# Designing an antibody Fv against a bacterial core-binding (CB) domain-containing protein

Target: MRTKHYSIRTEDAYVSWIRRYIFFHDKRHPQEMGVSEIEAFLTHLAVEEHVAASTQNQVLSTLLFLYREVLGKDLERPIDLHPCPQSGRHGRSQPVG

Starting Fv, numbered sequentially along each chain: VH: QVQLQQSDAELVKPGASVKISCKASGYSRKIKSFHWVKQKPEQGLEWIGYILTLFDIEKYNEKFKGKATLTADKSSSTAYMQLNSLTSEDSAVYFCKMYKYDYWGQGTTLTVSS VL: DIVMTQSQKFMSTSLGNRVSVTCKASQNVRNNLAWFQQKPGQSPKTLIYSASKRQSGVPDRFTGSGSGTDFTLTINNVQSEDLAEYFCQQTASSSRTFGGGTKLEIK

Predicted complex (target, then binder):
């Protein structure tokens, strides 16, 4: 996806990303979702939509705000968002058990 | 400073409906989660449900499905709870709250009396 | 629904003592557990969230511990203003069930 950047208010961006996240997961209740669903959405943005790393971090911040500040749900584990040296790529650096 | 102001106490007859409001002021974000809690005298707290504003997402305690309906205005500053088919078991203090900011409304006393 | 059990309905203590209020969940809630204080005639007040994190403005003599199914609110150096009822609540599922409460008396 090659998108021209446009400026919107930060809260409008939060609403937009949260709406997209919910629709990505077939309108499941966010309270019943968690780390796996966040990672799946972020992976989709990186791999299919080619979203830049800075935008991926914005989306992560938005979803953490939703869970921690709005819903009051602690997530079961840290989000695995590994920086990619190449812009817009999702890294595969999960620890091997 | 954030405040949650609830509507005044209600005295109603069995079988009626009531709509309790909860207005948030001093909170600038549009995305809010309003929770509703029931407390009867000498009993604990019962969670009724929540509404996540702007997304048409509500969740109810199964005990209150059909009894309570949660809504919010388009500005997302005021949440409402409608209670239907009232009986004496619905007489209680009802609180609204927003999570993680320790913001609770002052409570709305509902008395259902024949 | 996840049932939250506070087995002690009443507890009595003296000023300066340490008390522990317990809460058990019917299934694993990890650290999704909150503690509330309610003084007579007042709205509840959040003390602890995520099992052990103090809400802003809460004295450090209140501590939360536990995970999974067994949780404890500990009040050190009990003060007269701690006369209240204490509730736990699970926040893991959207049913957000409360415990039955524990009333603390100060002798």
């Amino acid at each position: 996806m090659r998108t021209k950047h446009y400026s919107i208010r930060t809260e409008d961006a939060y609403v937009s990303w949260i709406r997209r996240y919910i629709f990505f997961h077939d309108k499941r209740h966010p309270q019943e979702m968690g780390v796996s669903e966040i990672e799946a959405f972020l992976t989709h943005l990186a791999v299919e939509e080619h979203v830049a790393a800075s935008t991926q971090n914005q989306v992560l911040s938005t979803l953490l705000f939703l869970y921690r500040e709005v819903l009051g749900k602690d997530l079961e584990r840290p989000i695995d968002l590994h920086p990619c040296p190449q812009s817009g790529r999702h890294g595969r650096s999960q620890p091997v058990g | 400073q954030v405040q949650l102001q609830q509507s005044d106490a209600e005295l109603v007859k069995p079988g009626a409906s009531v709509k309790i409001s909860c207005k948030a002021s001093g909170y600038s974000r549009k995305i809010k989660s309003f929770h509703w809690v029931k407390q009867k005298p000498e009993q604990g707290l019962e969670w009724i449900g929540y509404i996540l504003t702007l997304f048409d997402i509500e969740k109810y305690n199964e005990k209150f499905k059909g009894k309570a309906t949660l809504t919010a205005d388009k500005s997302s500053s005021t949440a409402y709870m409608q209670l239907n088919s009232l009986t004496s078991e619905d007489s209680a203090v009802y609180f609204c709250k927003m999570y993680k900011y320790d913001y609770w409304g002052q409570g709305t006393t509902l008395t259902v009396s024949s | 629904d996840i049932v939250m059990t506070q087995s002690q309905k009443f507890m009595s203590t003296s000023l300066g003592n340490r008390v522990s209020v317990t809460c058990k969940a019917s299934q694993n809630v990890r650290n999704n557990l909150a503690w509330f204080q309610q003084k007579p005639g007042q709205s509840p007040k959040t003390l602890i969230y995520s099992a052990s994190k103090r809400q802003s403005g809460v004295p450090d003599r209140f501590t939360g511990s536990g995970s999974g199914t067994d949780f404890t609110l500990t009040i050190n150096n009990v003060q007269s203003e701690d006369l209240a009822e204490y509730f736990c609540q699970q926040t893991a599922s959207s049913s957000r069930t409360f415990g039955g409460g524990t009333k603390l008396e100060i002798k």

All structures and binding effects here are computed estimates that only experiments could confirm.

## Step 1: heavy Leu31, light Ala94

Problem: Which way does predicted affinity move with leucine in place of heavy Ile31 and alanine in place of light Ser94?

Solution: It stays about level, so the parent, the best design so far, stands. Leu31 keeps target Val70 but loses isoleucine's packing on Tyr14 and Val15 and its backbone hydrogen bond to Glu11. Ala94 gains contact with target Gln31, perhaps compensating.

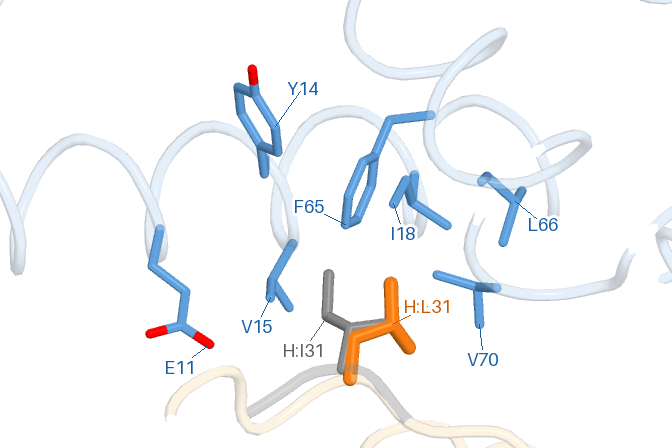
Leucine (orange) in place of heavy Ile31 (gray), with target Glu11, Tyr14, Val15 and Val70 (blue). Only one of the repeated predictions is pictured each time, with dashes for its possible hydrogen bonds; the text counts only contacts that most of the models share.

## Step 2: heavy His99, light Leu32, Ala50 and Gly93

Problem: What is the likely effect of histidine in place of heavy Tyr99, with leucine, alanine and glycine in place of light Asn32, Ser50 and Ser93?

Solution: Likely no real change; the parent stays. The pose shifts, His99 only grazes target Leu71, and hydrogen bonds to target Gly72 and Asp74 disappear. These losses leave the level outcome unexplained.

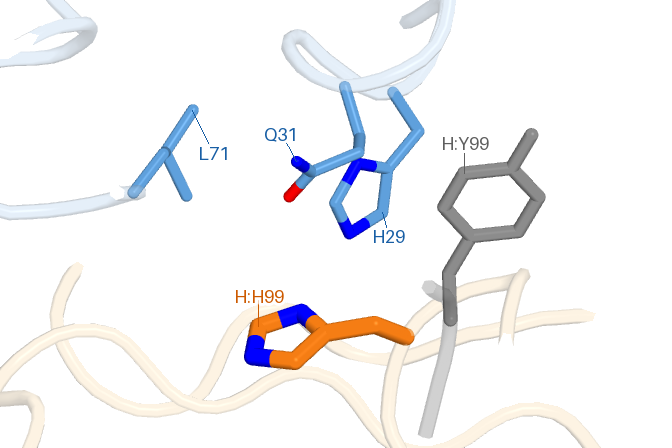
Histidine in place of heavy Tyr99, parent overlaid on the new pose, with target His29, Gln31 and Leu71.

## Step 3: heavy Trp99, light Arg31

Problem: Is tryptophan in place of heavy Tyr99, with arginine in place of light Asn31, positive, negative or null for affinity?

Solution: Null, by prediction, and neither is kept. Tryptophan covers target Leu71 and Gly72 as tyrosine does, without the hydrogen bond to Gly72. Arg31, like asparagine, hardly reaches target Asp74.

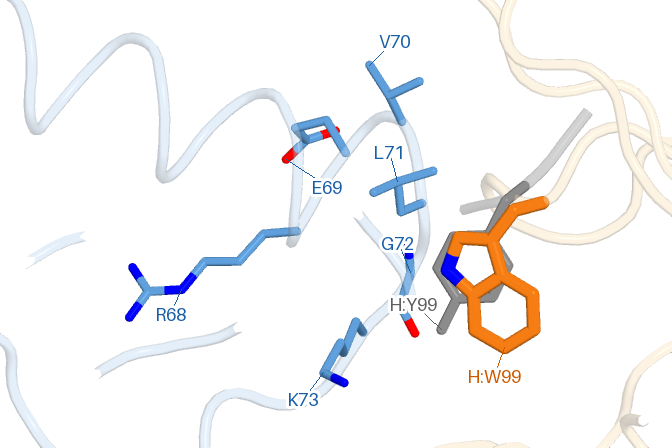
Tryptophan in place of heavy Tyr99, with target Leu71 and Gly72.

## Step 4: heavy Arg100 and Gly101

Problem: Where does modelled affinity go with arginine and glycine in place of heavy Lys100 and Tyr101?

Solution: It stays put, as does the parent. Arginine preserves lysine's positive charge and salt bridge with target Glu69. Glycine gives up tyrosine's hydrogen bond to that glutamate, suggesting the bond is dispensable here.

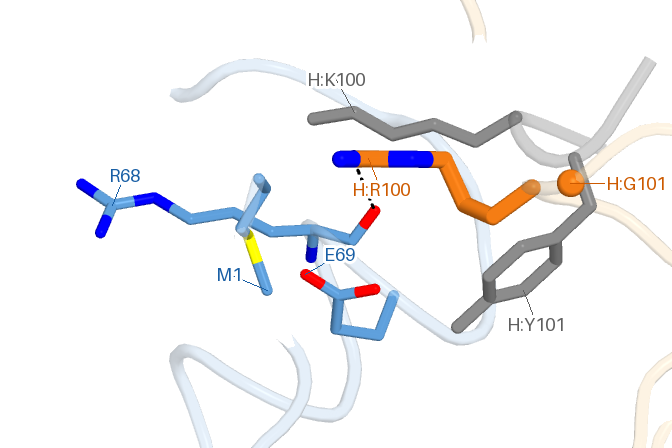
Arginine and glycine in place of heavy Lys100 and Tyr101, with target Arg68 and Glu69.

## Step 5: light Lys32 and Ser91

Problem: What should we expect from lysine and serine in place of light Asn32 and Thr91?

Solution: Little change in predicted binding, so both are dropped. Lys32 trades a hydrogen bond to target Asp74's backbone for packing there and a salt bridge with Glu76, possibly an even exchange. Ser91 loses threonine's faint contacts.

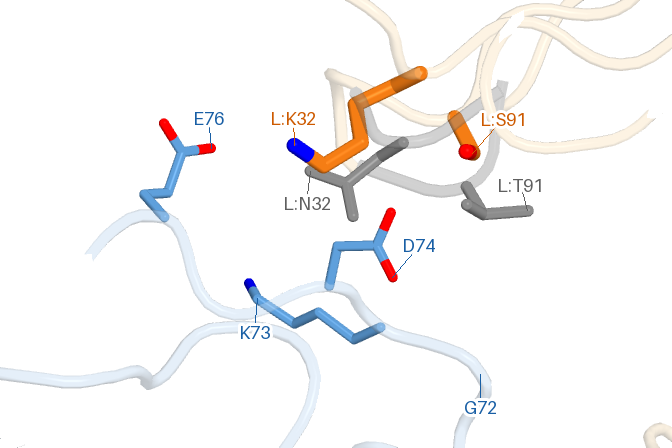
Lysine and serine in place of light Asn32 and Thr91, with target Gly72, Asp74 and Glu76.

## Step 6: heavy Glu54, light Ala94

Problem: How does glutamate in place of heavy Leu54, with alanine in place of light Ser94, rate for affinity?

Solution: Strongly positive, by prediction; this becomes the parent. Glu54 keeps the backbone hydrogen bond to target Arg19, adds a salt bridge with it and packs on Val15. Heavy Glu58 also gains a hydrogen bond to target His29. Ala94 makes no steady contact, so charge pairing is the likelier explanation, though Glu54 is never tested alone.

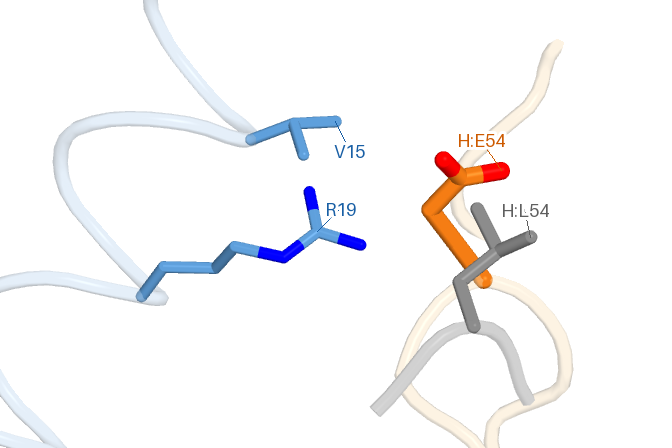
Glutamate in place of heavy Leu54, with target Val15 and Arg19.

## Step 7: heavy Arg100, light Ser91, Asn92 and Asn96

Problem: Which way does predicted affinity move with arginine in place of heavy Lys100, and serine, asparagine and asparagine in place of light Thr91, Ala92 and Arg96?

Solution: Upward, and all four carry forward. Arg100 adds packing to the salt bridge with target Glu69. Ser91 hydrogen-bonds to target Gln31 and Gly72, where threonine only skims Gly72, while the asparagines make slight contact. Arg100 and Ser91 each appear earlier without benefit, so the combination or the changed parent may matter.

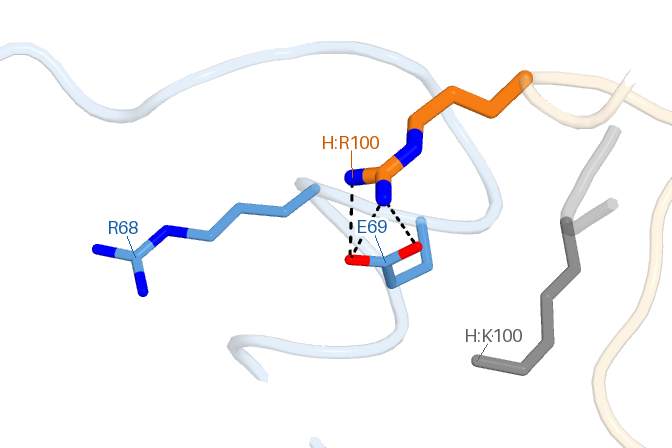
Arginine in place of heavy Lys100, parent overlaid on the new pose, with target Arg68 and Glu69.

## Step 8: heavy Pro53 and Gly99

Problem: What is the likely effect of proline and glycine in place of heavy Thr53 and Tyr99?

Solution: Likely no real change; the parent stays. Neither residue at heavy 53 holds the target. Glycine surrenders nearly all of tyrosine's packing on target Val70, Leu71 and Gly72, while hydrogen bonds form elsewhere. The ring appears optional.

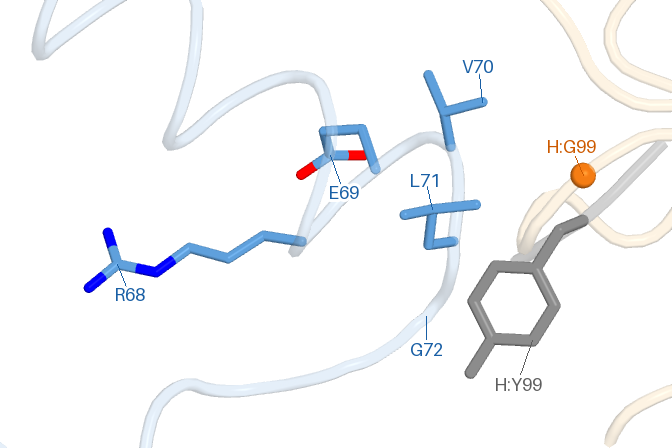
Glycine in place of heavy Tyr99, with target Val70, Leu71 and Gly72.

## Step 9: heavy Arg59 and Ser99

Problem: Are arginine and serine in place of heavy Lys59 and Tyr99 positive, negative or null for affinity?

Solution: Positive, most likely, giving a new parent. Arg59 packs on target His29, as lysine does, and also forms a salt bridge with Glu32. Ser99 retains only the packing on target Val70. The added charge pair plausibly helps, but the mutations' effects cannot be separated.

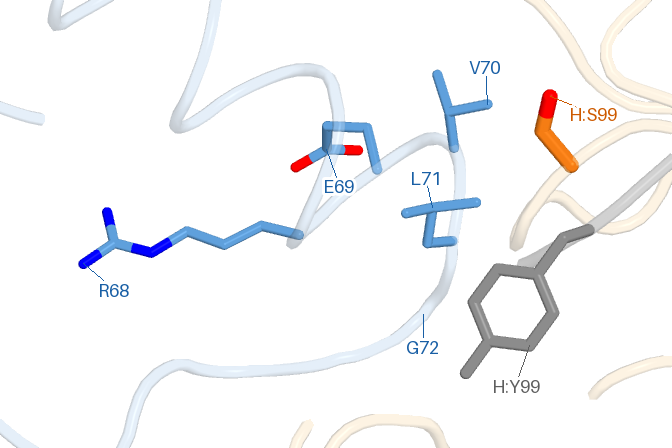
Serine in place of heavy Tyr99, with target Val70, Leu71 and Gly72.

## Step 10: heavy Pro59, light Gly91

Problem: Where does modelled affinity go with proline in place of heavy Arg59 and glycine in place of light Ser91?

Solution: Downward, so the parent stands. Proline still meets target His29 but has no charge to offer Glu32. Glycine keeps the backbone hydrogen bond to target Gln31 but lacks a hydroxyl for Gly72. Either loss could be responsible.

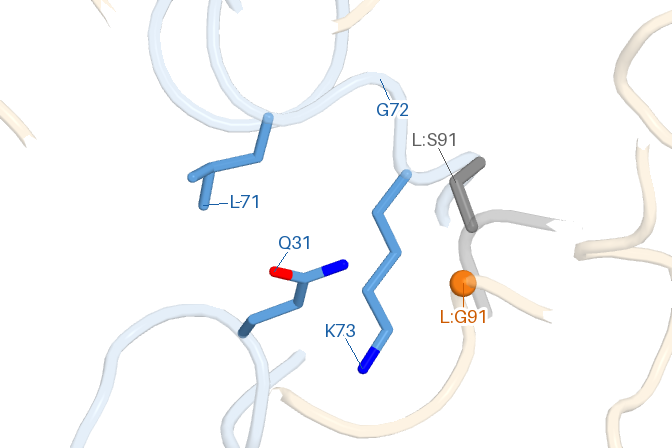
Glycine in place of light Ser91, with target Gln31 and Gly72.

## Step 11: heavy Arg27 and Leu55

Problem: What should we expect from arginine and leucine in place of heavy Tyr27 and Phe55?

Solution: A large predicted loss in binding; neither is kept. Phenylalanine spans target Val15, Ile18 and Arg19, whereas the smaller leucine reaches only Ile18. Arg27 loses tyrosine's glancing contact with target Phe65, and heavy Arg29's salt bridge with target Glu11 breaks. Both mutations may contribute.

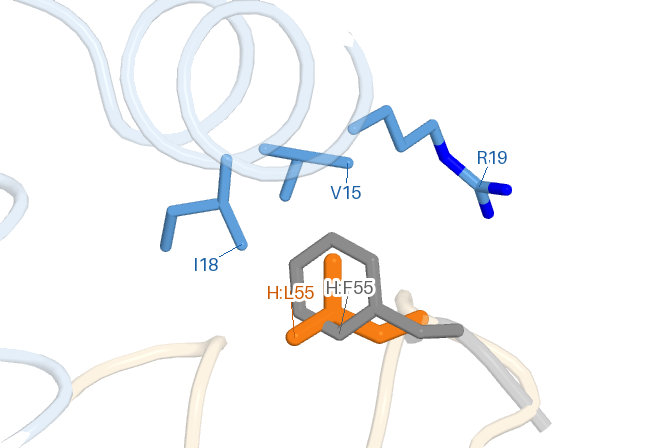
Leucine in place of heavy Phe55, with target Val15, Ile18 and Arg19.

## Step 12: heavy Lys59 and Glu101, light Thr91 and Ala92

Problem: How do lysine and glutamate in place of heavy Arg59 and Tyr101, with threonine and alanine in place of light Ser91 and Asn92, rate for affinity?

Solution: Negative, most likely, and all are discarded. Lys59 stays positive yet misses target Glu32. Glu101 loses tyrosine's hold on target Glu69, perhaps through like-charge repulsion. The light mutations keep the hydrogen bond to target Gly72 but forfeit those to Gln31 and Lys73.

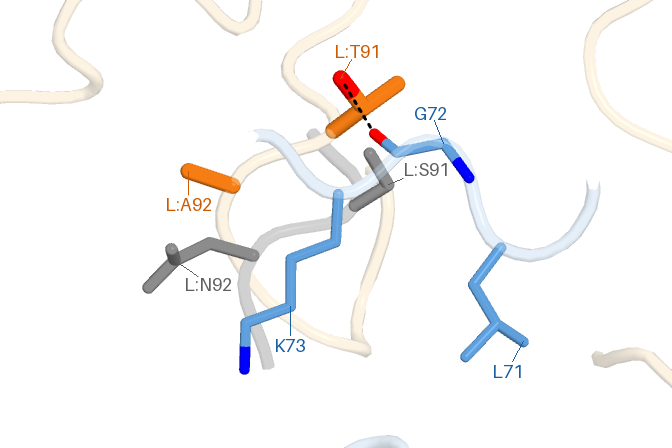
Threonine and alanine in place of light Ser91 and Asn92, with target Gly72 and Lys73.

## Step 13: heavy Ala29, Val52 and Leu55, light Tyr30

Problem: Which way does predicted affinity move with alanine, valine and leucine in place of heavy Arg29, Leu52 and Phe55, and tyrosine in place of light Arg30?

Solution: Downward; the parent remains. Ala29 loses the salt bridge with target Glu11 and packing on Phe65. Val52 contacts target Val70 instead of Leu71, Leu55 misses Arg19, and Tyr30 only brushes Glu76, where arginine packs. Removing positive charge beside glutamates may hurt, but no mutation is isolated.

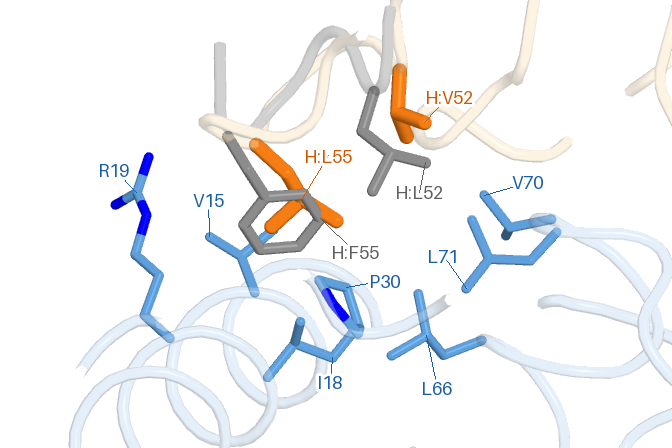
Valine and leucine in place of heavy Leu52 and Phe55, with target Val15, Ile18, Arg19, Val70 and Leu71.

## Step 14: heavy Lys27, light Arg53

Problem: What is the likely effect of lysine in place of heavy Tyr27 and arginine in place of light Lys53?

Solution: Likely a loss in binding, so the parent stays. Only faint contacts vanish directly, with target Phe65 and Asp74 respectively. However, heavy Arg29 again loses its salt bridge with target Glu11, suggesting that Tyr27 helps position its loop.

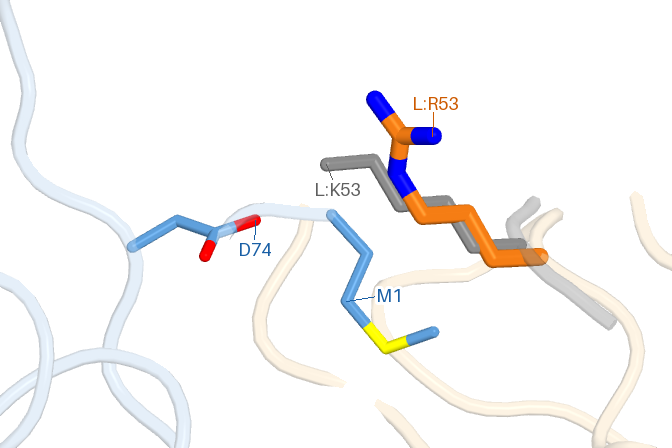
Arginine in place of light Lys53, with target Met1 and Asp74.

## Step 15: heavy Leu59 and Trp99

Problem: Are leucine and tryptophan in place of heavy Arg59 and Ser99 positive, negative or null for affinity?

Solution: Negative, by prediction; neither carries forward. Leucine packs on target His29 and Gln31 but cannot pair with Glu32. Trp99 covers target Leu71 and Gly72 rather than Val70, while heavy Arg100 and Tyr101 lose some contact with target Glu69. Tryptophan is tolerated in step 3, making the lost arginine the likelier cause.

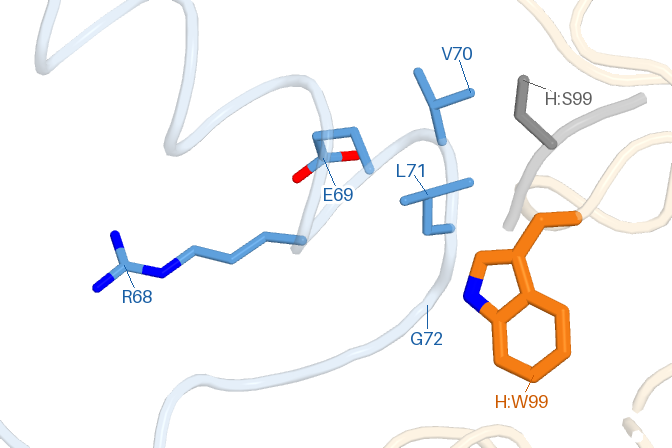
Tryptophan in place of heavy Ser99, with target Glu69, Val70, Leu71 and Gly72.

## Step 16: heavy Ser27 and Leu30

Problem: Where does modelled affinity go with serine and leucine in place of heavy Tyr27 and Lys30?

Solution: Sharply downward, and the parent stands. Leu30 still packs on target Glu11 but loses lysine's backbone hydrogen bond there, its packing on Val15 and its salt bridge with Asp12. Ser27 makes no steady contact, and heavy Ile31 slips off target Tyr14 and Ile18. Lost charge and an altered loop could both contribute.

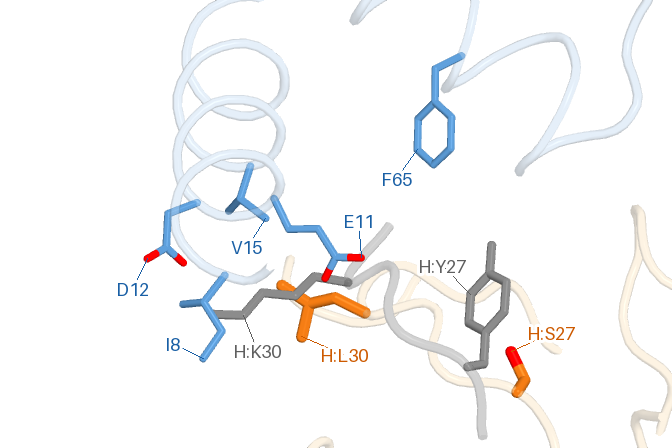
Serine and leucine in place of heavy Tyr27 and Lys30, with target Glu11, Asp12, Val15 and Phe65.

## What the target wants

The best design emerges from step 9, with a confidently modelled interface and predicted binding far better than at the start. It carries heavy Glu54, Arg59, Ser99 and Arg100, and light Ser91, Asn92, Ala94 and Asn96.

Final Fv: VH: QVQLQQSDAELVKPGASVKISCKASGYSRKIKSFHWVKQKPEQGLEWIGYILTEFDIERYNEKFKGKATLTADKSSSTAYMQLNSLTSEDSAVYFCKMSRYDYWGQGTTLTVSS VL: DIVMTQSQKFMSTSLGNRVSVTCKASQNVRNNLAWFQQKPGQSPKTLIYSASKRQSGVPDRFTGSGSGTDFTLTINNVQSEDLAEYFCQQSNSASNTFGGGTKLEIK

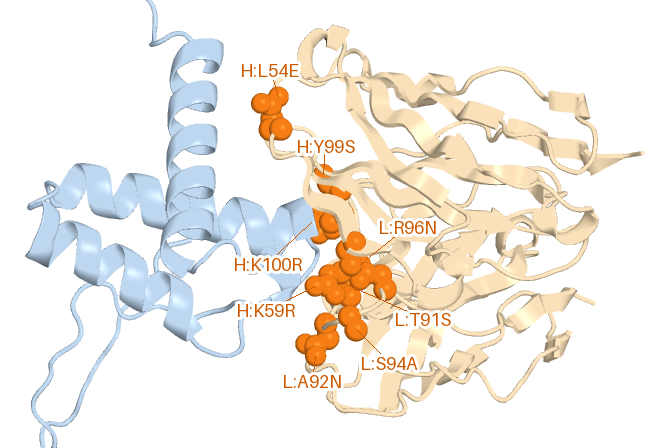
The final complex, target pale blue and binder pale orange, with side chains that differ from the start as orange spheres.

The predictions favor complementary charges around a hydrophobic patch, though grouped mutations make individual preferences inferences. Positive side chains at heavy 29, 30, 59 and 100 meet target Glu11, Asp12, Glu32 and Glu69 respectively, with arginine preferred at 59. Glutamate suits heavy 54 beside target Arg19, although its salt bridge is absent from the final model.

Hydrophobic residues at heavy 31 and 55 cover target Tyr14, Val15 and Ile18, with phenylalanine favored at 55. Serine at light 91 and asparagine at light 92 form hydrogen bonds with the target loop at Gly72 and Lys73. Heavy 99 needs no large ring.

The predictions argue against removing the positive charges at heavy 29, 30 or 59, shrinking heavy Phe55, or putting an acid at heavy 101 near target Glu69. They also favor keeping heavy Tyr27: despite its slight contact, every variant replacing it is predicted to bind more weakly.